# A nanobody on an oxidase-like domain: the mutations, one step at a time

Our target is a pyridoxamine 5'-phosphate oxidase putative domain-containing protein, known from a marine sediment metagenome. Our binder is a nanobody, which meets the target mainly through three loops, CDR1, CDR2 and CDR3. Every structure and every outcome I describe is a model's prediction, and none has been checked at the bench.

Here is the target: METSDYKEKDIVFALIEEFEHSKEKPNRPALIILKKEENNFLVCGFSHNEWKKAKNIKISNDSLKWGKLFAGASFINISKPKNIPINNIDYKIGEIEQEVYDIILIELSKPKKLRKNLTVIVKHITD

And here is the nanobody we start from: QVQLVESGGGLVQAGGSLRLSCAASGRTVEFLSRGWFRQAPGKEREFVAAINWNGRSTYYADSVKGRFTISRDNAKNTVYLQMNSLKPEDTAVYYCAAAIFFDDDDVDEGDVDYWGQGTQVTVSS

Predicted structure:
């Protein structure tokens, strides 16, 4: 088995949350926000729909440096980043562009006090 | 990978001043909030001060307000803690911290993404 080297900006298929009352343990696409010590990562999850009571980043496949989001466009929940160990990561599915990652970091650094859902649409500018 | 290195700790007389520095490496650090925590012998680590990524918001524990000032120099990726009017109860190991976001209502060590190694500050009478 080959050890993968995951980095910031990678999109991975991973287990983000453990559901004690559920027999389902769905992996989902996740964006690696920070690579941390001891093979731990801060990640944000993707979904097809906006996350409720959350700040959302909407991206599409044209915001990826490589790879593909199977639904074409996805929402990233940046209100609840999660720490996960490397063993929760299944495999890489892509990488976002640097300028998209920078915008996400800036949005993550802003206050998260929400009364309603907020969605920031991030587009990639290709030269 | 973000790494944080504290410096400037030492022994100082009560009423004196000391300036701690926290140098950071890694590109991501310029987007992070930075802060200081401290741990006195036999006590839990406690929040001291924080500054957001663009330097516009600062937060202080009540025990240090008016005496300590946090600042950042983004060109050097360095955060400073100016400690004035030091008291023996300020004696502790001071830890530099970095996080995506520190909540201004409730700064908690559980929010910290990166820690420094710590620097000892000893305030003698």
């Amino acid at each position: 088995m080959e050890t993968s080297d995951y980095k910031e900006k990678d999109i991975v298929f991973a287990l983000i949350e453990e559901f004690e009352h559920s027999k389902e343990k769905p992996n989902r696409p996740a964006l690696i926000i920070l690579k941390k010590e001891e093979n731990n990562f801060l990640v944000c999850g993707f979904s097809h729909n906006e996350w409720k009571k959350a700040k959302n980043i909407k991206i599409s496949n044209d915001s990826l440096k490589w790879g593909k989001l199977f639904a074409g466009a996805s929402f990233i929940n940046i209100s609840k980043p999660k720490n996960i160990p490397i063993n929760n990561i299944d495999y890489k599915i892509g990488e976002i562009e640097q300028e998209v990652y920078d915008i996400i970091l800036i949005e993550l650094s802003k206050p998260k006090k929400l009364r309603k859902n907020l969605t920031v649409i991030v587009k990639h500018i290709t030269d | 990978q973000v790494q944080l290195v504290e410096s400037g700790g030492g022994l100082v007389q009560a009423g004196g001043s000391l300036r701690l520095s926290c140098a950071a490496s890694g590109r991501t650090v310029e987007f992070l909030s930075r802060g200081w925590f401290r741990q006195a012998p036999g006590k839990e680590r406690e929040f001291v001060a924080a500054i957001n990524w663009n330097g516009r918001s600062t937060y202080y524990a009540d025990s240090v307000k008016g005496r300590f000032t946090i600042s950042r120099d983004n060109a050097k990726n360095t955060v400073y803690l100016q400690m004035n009017s030091l008291k023996p109860e300020d004696t502790a190991v001071y830890y530099c911290a970095a996080a995506i976001f520190f909540d201004d209502d409730d700064v908690d060590e559980g929010d910290v993404d990166y820690w420094g190694q710590g620097t000892q500050v000893t305030v003698s009478s």

I number residues sequentially along each chain, so these are not standard antibody numbers.

Let's see how the starting design sits. In CDR1, R27 forms a salt bridge with the target's D102, T28 hydrogen-bonds to the target's E8, and F31 lies against D102, L105 and I106 on a target helix. In CDR2, W53 reaches I106 and S109, with a hydrogen bond to S109. CDR3 covers the rest. I100 nestles against L34 and L108, and F101 covers S109, K110 and P111. D113 pairs its negative charge with K36, and Y114 rests on L34 and K36 while hydrogen-bonding to the backbone of K35. At the edge, framework residue Q1 leans on K35.

So the target offers a greasy patch with charged residues around it. Keep that picture in mind, and try to guess each step from its heading.

## T28N, D113N and Y114D

T28N, D113N and Y114D, taken together: probably a worse binder. The incumbent, still the starting design, stays.

T28 is the CDR1 residue bonded to E8. D113 and Y114 sit side by side late in CDR3, one paired with K36, the other holding the K35 backbone. With all three changed, the model offers no placement we can trust, so we can't read the new contacts. A likely contributor is charge: asparagine at 113 is neutral and can't keep the salt bridge to K36. But the three mutations arrive together, and the step can't divide the blame.

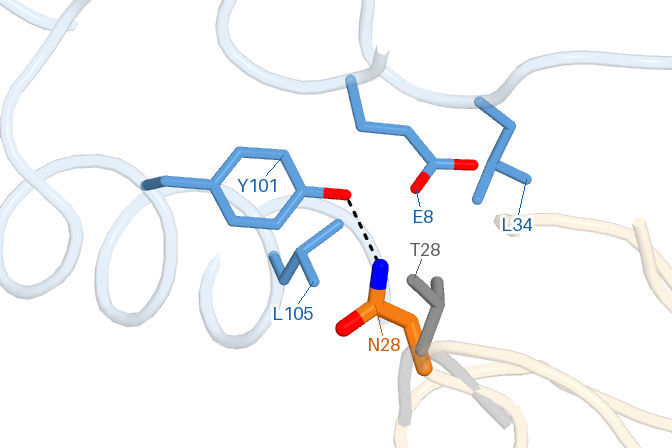
The T28N mutation in close-up, with the old side chain in gray, the new one in orange, and the target's E8, L34, Y101 and L105 in blue. Dashes in these pictures mark polar contacts in a single prediction; the text follows the consensus of the predictions, so the two can differ.

## I100M

I100M on this target: probable impairment. The incumbent stays.

This one is a single mutation, so the effect belongs to it. I100 sits in CDR3 and fills space against the target's L34 and L108. Methionine is greasy too, yet the model no longer finds a dependable pose. My inference is about shape: methionine's side chain is long, flexible and unbranched, and it may fill this spot less snugly than compact isoleucine.

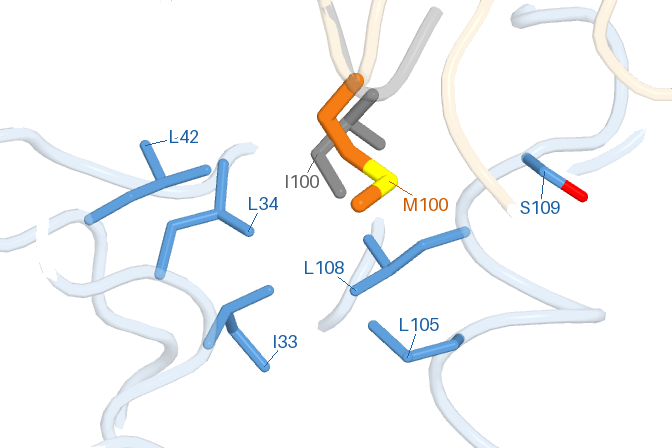
The I100M mutation in close-up, with the target's I33, L34, L42, L105, L108 and S109.

## W53R

Per the model, binding after W53R moves upward relative to the incumbent. The mutation is carried forward, and R53 is now part of the incumbent.

W53 is the CDR2 residue that lies on I106 and hydrogen-bonds to S109. Arginine in its place comes only loosely near those same two residues, and the hydrogen bond is gone. So we have a predicted gain alongside visibly thinner contact. The contacts don't explain it, and I'd rather say so than invent a reason. What we can take away is that the tryptophan's contacts were not essential to the prediction.

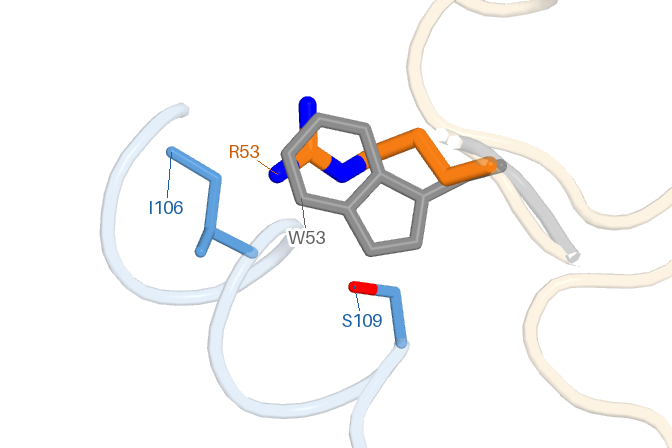
The W53R mutation in close-up, with the target's I106 and S109.

## T28N, L32F and D103G

Introduced into the incumbent, T28N, L32F and D103G produce a predicted loss in binding to the target. None is kept.

Look at what the new side chains do, because locally they seem busy. In CDR1, N28 gains a hydrogen bond to the target's Y101 and reaches L105, and F32 now lies on L34, which L32 only grazed. In CDR3, residue 103 has no steady contact before or after. Nearby, D104 comes up against K113.

The costs appear elsewhere. R27 loses its salt bridge with D102, and I100 pulls away from L42 and L108. A plausible reading is that the new CDR1 contacts come at the expense of better ones, though we can't say which mutation is responsible.

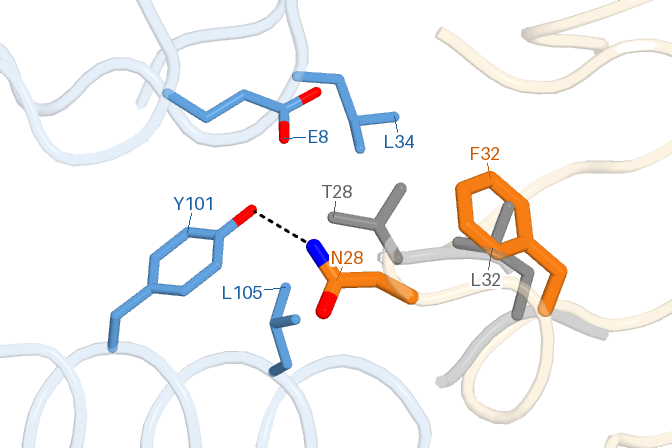
The T28N and L32F mutations in close-up, with the target's E8, L34, Y101 and L105.

## F101P and V112S

With F101P and V112S, this binder is predicted to grip the target far worse. The incumbent stays.

Both positions are in CDR3. F101 spreads over S109, K110, P111 and K112, where the helix runs into a loop, while V112 only brushes K36. The model gives no reliable pose for the pair. Proline is smaller than phenylalanine and has no aromatic ring, so it probably can't cover the same surface. Serine at 112 is a smaller, more polar change at a lightly used spot, but its share remains unknown.

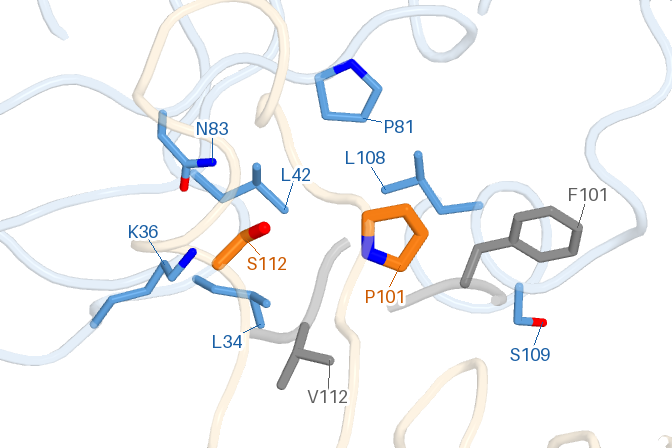
The F101P and V112S mutations laid onto the earlier design's pose, with the target's L34, K36, L42, P81, N83, L108 and S109.

## F31N and F101Y

F31N and F101Y render the binder much less potent at binding the target, by the model's estimate. The incumbent stays.

F31, in CDR1, sits against D102, L105 and I106. F101 is the CDR3 residue we have just met. Again no trustworthy pose comes back. Asparagine is small and polar, a poor match for the greasy faces of L105 and I106, and that is my best guess at the trouble. Tyrosine at 101 keeps the ring and adds a hydroxyl, a gentler change, but this step doesn't test it alone.

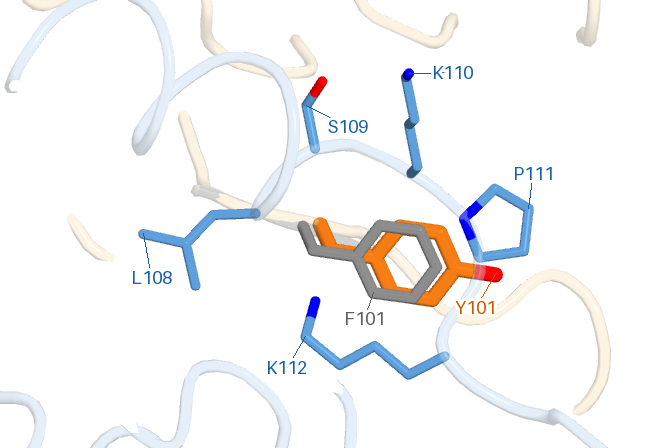
The F101Y mutation in close-up, with the target's L108, S109, K110, P111 and K112.

## F31M and Y114N

F31M and Y114N together: probably a much worse binder. The incumbent stays.

Now residue 31 stays greasy but loses its ring, and 114 swaps tyrosine for a short polar side chain. In the incumbent, Y114 lies on L34 and hydrogen-bonds to the K35 backbone. With the pair changed, the predicted pose is no longer dependable. Both mutations remove an aromatic ring, which may be what hurts, but they are not separated here.

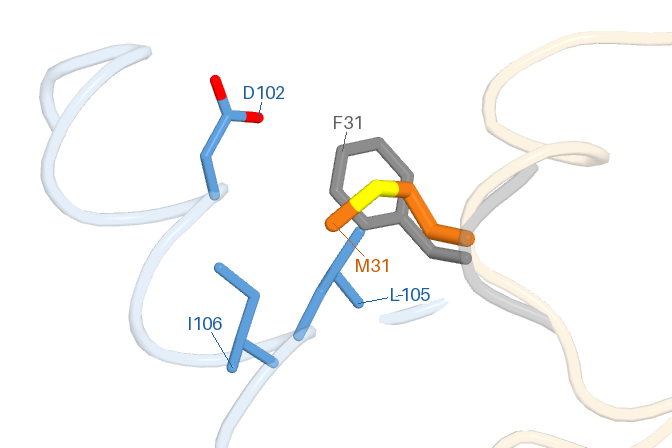
The F31M mutation in close-up, with the target's D102, L105 and I106.

## R53H and F101Y

R53H and F101Y on this target: a probable wash. With no clear gain, the incumbent stays as it was.

In CDR2, H53 makes firmer contact than R53 did, resting on S109 and hydrogen-bonding to it. In CDR3, Y101 keeps S109, K110 and P111 but gives up K112. D105, further along that loop, picks up a salt bridge with K113. On paper that looks like progress, yet the prediction barely moves. The contacts don't explain why. Still, tyrosine at 101 is evidently tolerated in this pairing.

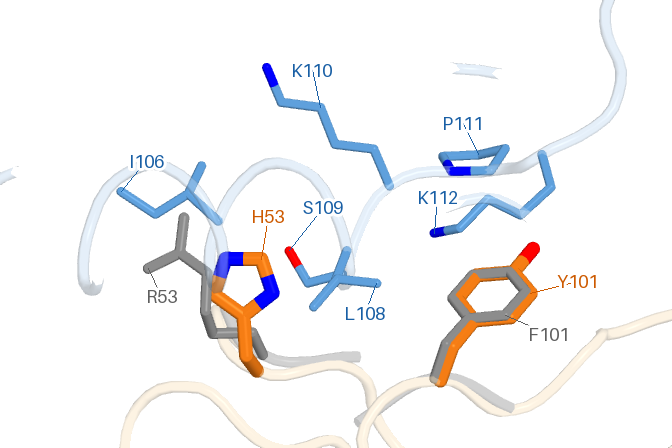
The R53H and F101Y mutations in close-up, with the target's I106, L108, S109, K110, P111 and K112.

## D104E and D108N

Per the model, binding after D104E and D108N moves upward relative to the incumbent. Both are carried forward.

These two sit in the acidic stretch of CDR3, and neither has a steady target contact before or after. D104E keeps the negative charge on a slightly longer side chain; D108N removes one. Nothing at the interface accounts for the gain, and we can't tell which mutation matters.

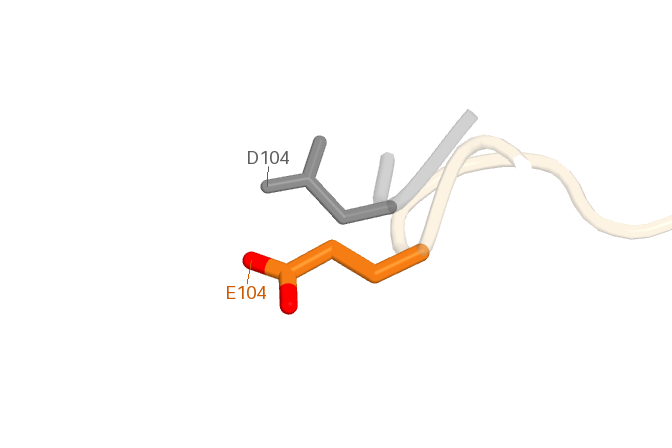
The D104E mutation in close-up, with no target residue near enough to be drawn.

## N54D, I100L and F101R

Introduced into the incumbent, N54D, I100L and F101R produce a predicted gain in binding to the target. All three are carried forward.

N54, in CDR2, touches nothing steadily, and neither does D54. In CDR3, L100 keeps L42 and L108 and adds L34. R101 gives up K110 but stays on P111, and its side chain hydrogen-bonds to the backbone of S109. In CDR1, the unchanged T28 trades its contact with Y101 for a hydrogen bond to E8.

Leucine is greasy and branched, so a good fit among those target leucines is a reasonable inference. But the gain belongs to the trio.

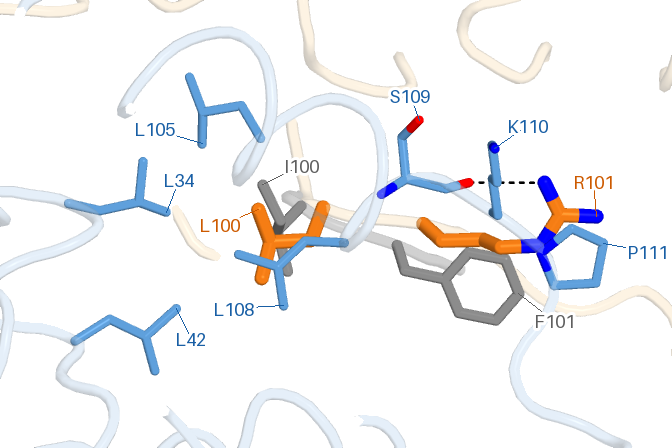
The I100L and F101R mutations in close-up, with the target's L34, L42, L105, L108, S109, K110 and P111.

## L100W

With L100W, this binder is predicted to grip the target far worse. The incumbent keeps its leucine.

This is a single mutation, so it is a clean lesson. W100 still lies against L42 and L108, and it reaches P81, but it loses L34. Tryptophan is greasy enough; it is also much larger than leucine. The likely problem is bulk in a space that suits a medium-sized side chain.

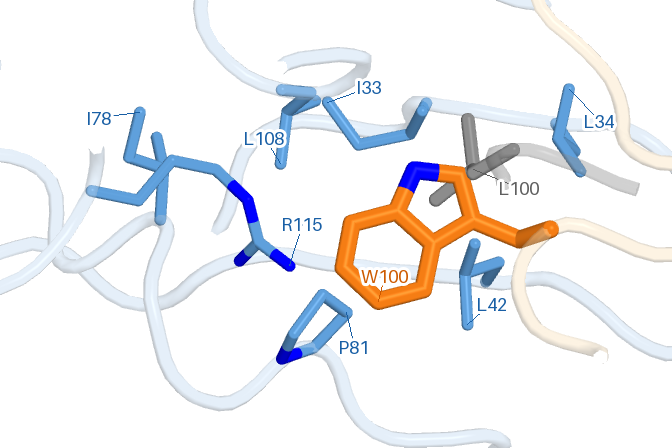
The L100W mutation in close-up, with the target's I33, L34, L42, I78, P81, L108 and R115.

## T28D and Y114L

T28D and Y114L render the binder much less potent at binding the target, the model suggests. The incumbent stays.

D28 has no steady contact, so the hydrogen bond to E8 is gone. L114 still rests on L34, but leucine has no hydroxyl and can't hold the K35 backbone. The whole pose shifts too: R27 leaves D102 and Q98 to pair with E8, F31 comes off D102, and L100 leans on P81. An acid placed near the acidic E8 is probably unwelcome, though Y114L may matter as much.

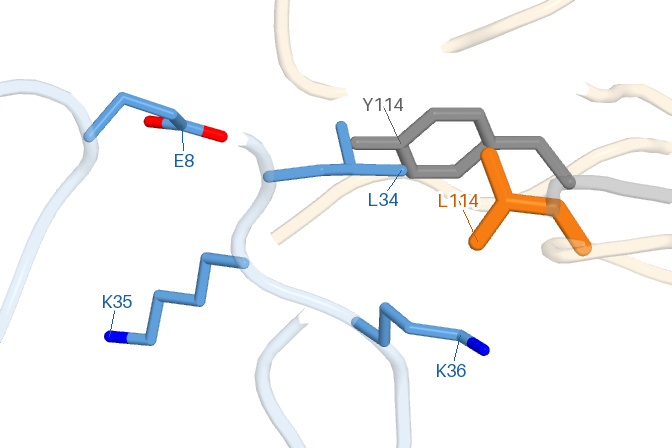
The Y114L mutation in close-up, with the target's E8, L34, K35 and K36.

## R53Q, D103Y and Y114D

R53Q, D103Y and Y114D together: probably a much worse binder. The incumbent stays.

R53 and D103 are both light touches, on I106 and S109 and on K112 respectively. Y114 is the heavier contact, on L34 and the K35 backbone. No dependable pose emerges from the trio. Aspartate is small and charged, a poor stand-in for a tyrosine ring against L34, so I suspect position 114, without proof.

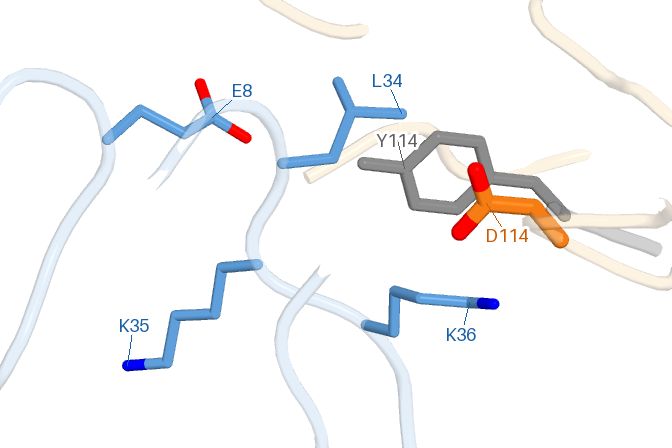
The Y114D mutation in close-up, with the target's E8, L34, K35 and K36.

## T28I, L32Y and L100F

T28I, L32Y and L100F on this target: probable impairment, and a large one. The incumbent stays.

Isoleucine can't make T28's hydrogen bond to E8. L32 only grazes L34, and L100 sits among L34, L42 and L108. The model finds no reliable arrangement for the new side chains. Phenylalanine at 100 is greasy but bulkier than leucine, so crowding is a fair suspicion, shared with two other mutations.

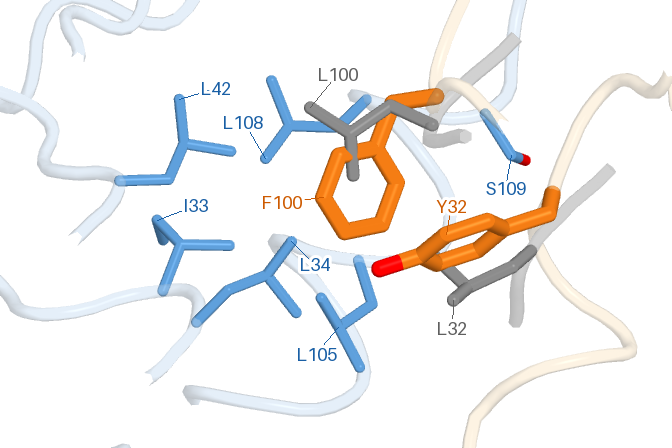
The L32Y and L100F mutations in close-up, with the target's I33, L34, L42, L105, L108 and S109.

## T28R, L100A and D113Q

Per the model, binding after T28R, L100A and D113Q moves far downward relative to the incumbent, which stays.

Arginine at 28 might look attractive beside the acidic E8, but no trustworthy pose shows it making use of that. Alanine leaves much of L100's space empty, and glutamine at 113 is neutral, so it can't keep the salt bridge to K36. Losing greasy bulk and a charge pair together plausibly costs a lot.

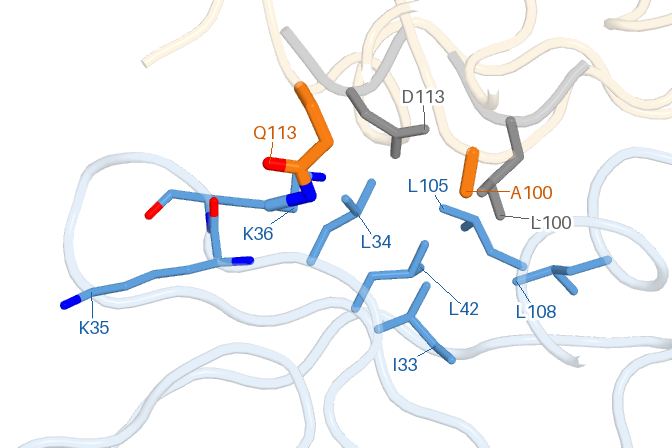
The L100A and D113Q mutations in close-up, with the target's I33, L34, K35, K36, L42, L105 and L108.

## R27W, F31Y and L100K

Introduced into the incumbent, R27W, F31Y and L100K produce a large predicted loss in binding to the target. The incumbent stays.

R27 pairs with D102 and rests on Q98; tryptophan carries no charge to offer D102. F31Y keeps the ring and adds a hydroxyl. L100K puts a positive charge among leucines, a likely misfit. Once more the pose is unreliable, and the blame is shared.

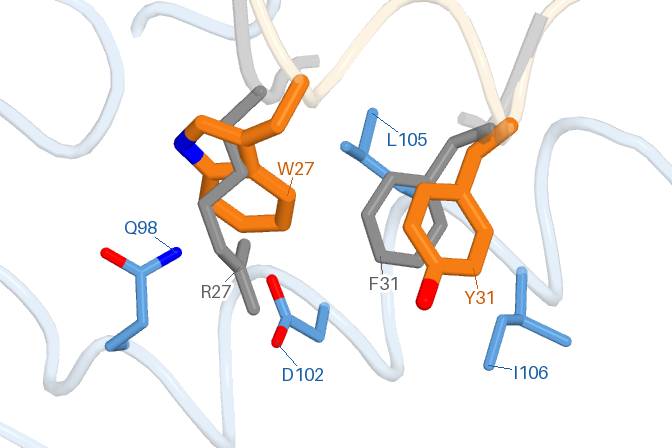
The R27W and F31Y mutations laid onto the earlier design's pose, with the target's Q98, D102, L105 and I106.

## Where we end up

The best design overall is the incumbent from the N54D, I100L and F101R step, which also carries W53R, D104E and D108N. It is predicted to bind far better than the starting design, and its modelled interface deserves moderate confidence.

Here is its sequence: QVQLVESGGGLVQAGGSLRLSCAASGRTVEFLSRGWFRQAPGKEREFVAAINRDGRSTYYADSVKGRFTISRDNAKNTVYLQMNSLKPEDTAVYYCAAALRFDEDDVNEGDVDYWGQGTQVTVSS

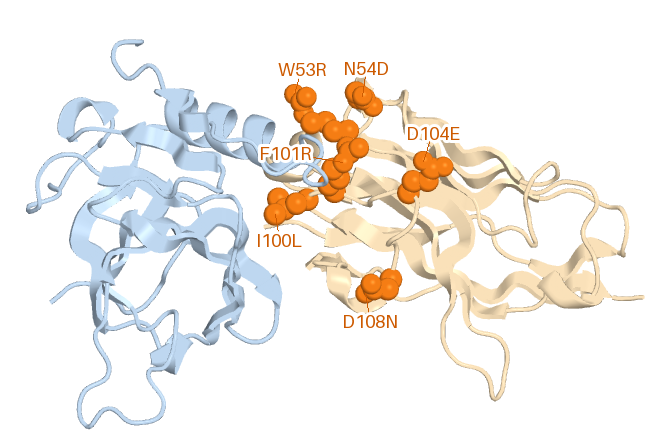
The whole final complex, with the target in pale blue, the binder in pale orange, and the side chains that differ from the start as orange spheres.

## What this target wants from a binder

The predictions favor a medium-sized, branched, greasy side chain at position 100, facing the target's L34, L42 and L108. This is our firmest lesson: methionine and tryptophan each lose ground alone, while leucine arrives in a winning trio. Phenylalanine, alanine and lysine lose too, but in company.

Around that center, they favor keeping R27 for D102, T28 for E8, F31 for L105 and I106, D113 for K36, and Y114 for L34 and the K35 backbone. No replacement tried at these positions gains, though each was tested alongside others, so their individual weight stays uncertain.

Position 101 is more forgiving. Arginine belongs to a winning trio, and tyrosine is neutral in one pairing and part of a large loss in another; proline appears only in a loss. At 53, arginine beats tryptophan on its own, for reasons the contacts don't show.

What to avoid, then, is excess bulk or charge at 100, and trading the charge pairs and aromatic rings at the edges for neutral or smaller groups. And be wary of counting contacts: here, a busier interface is not always a better prediction.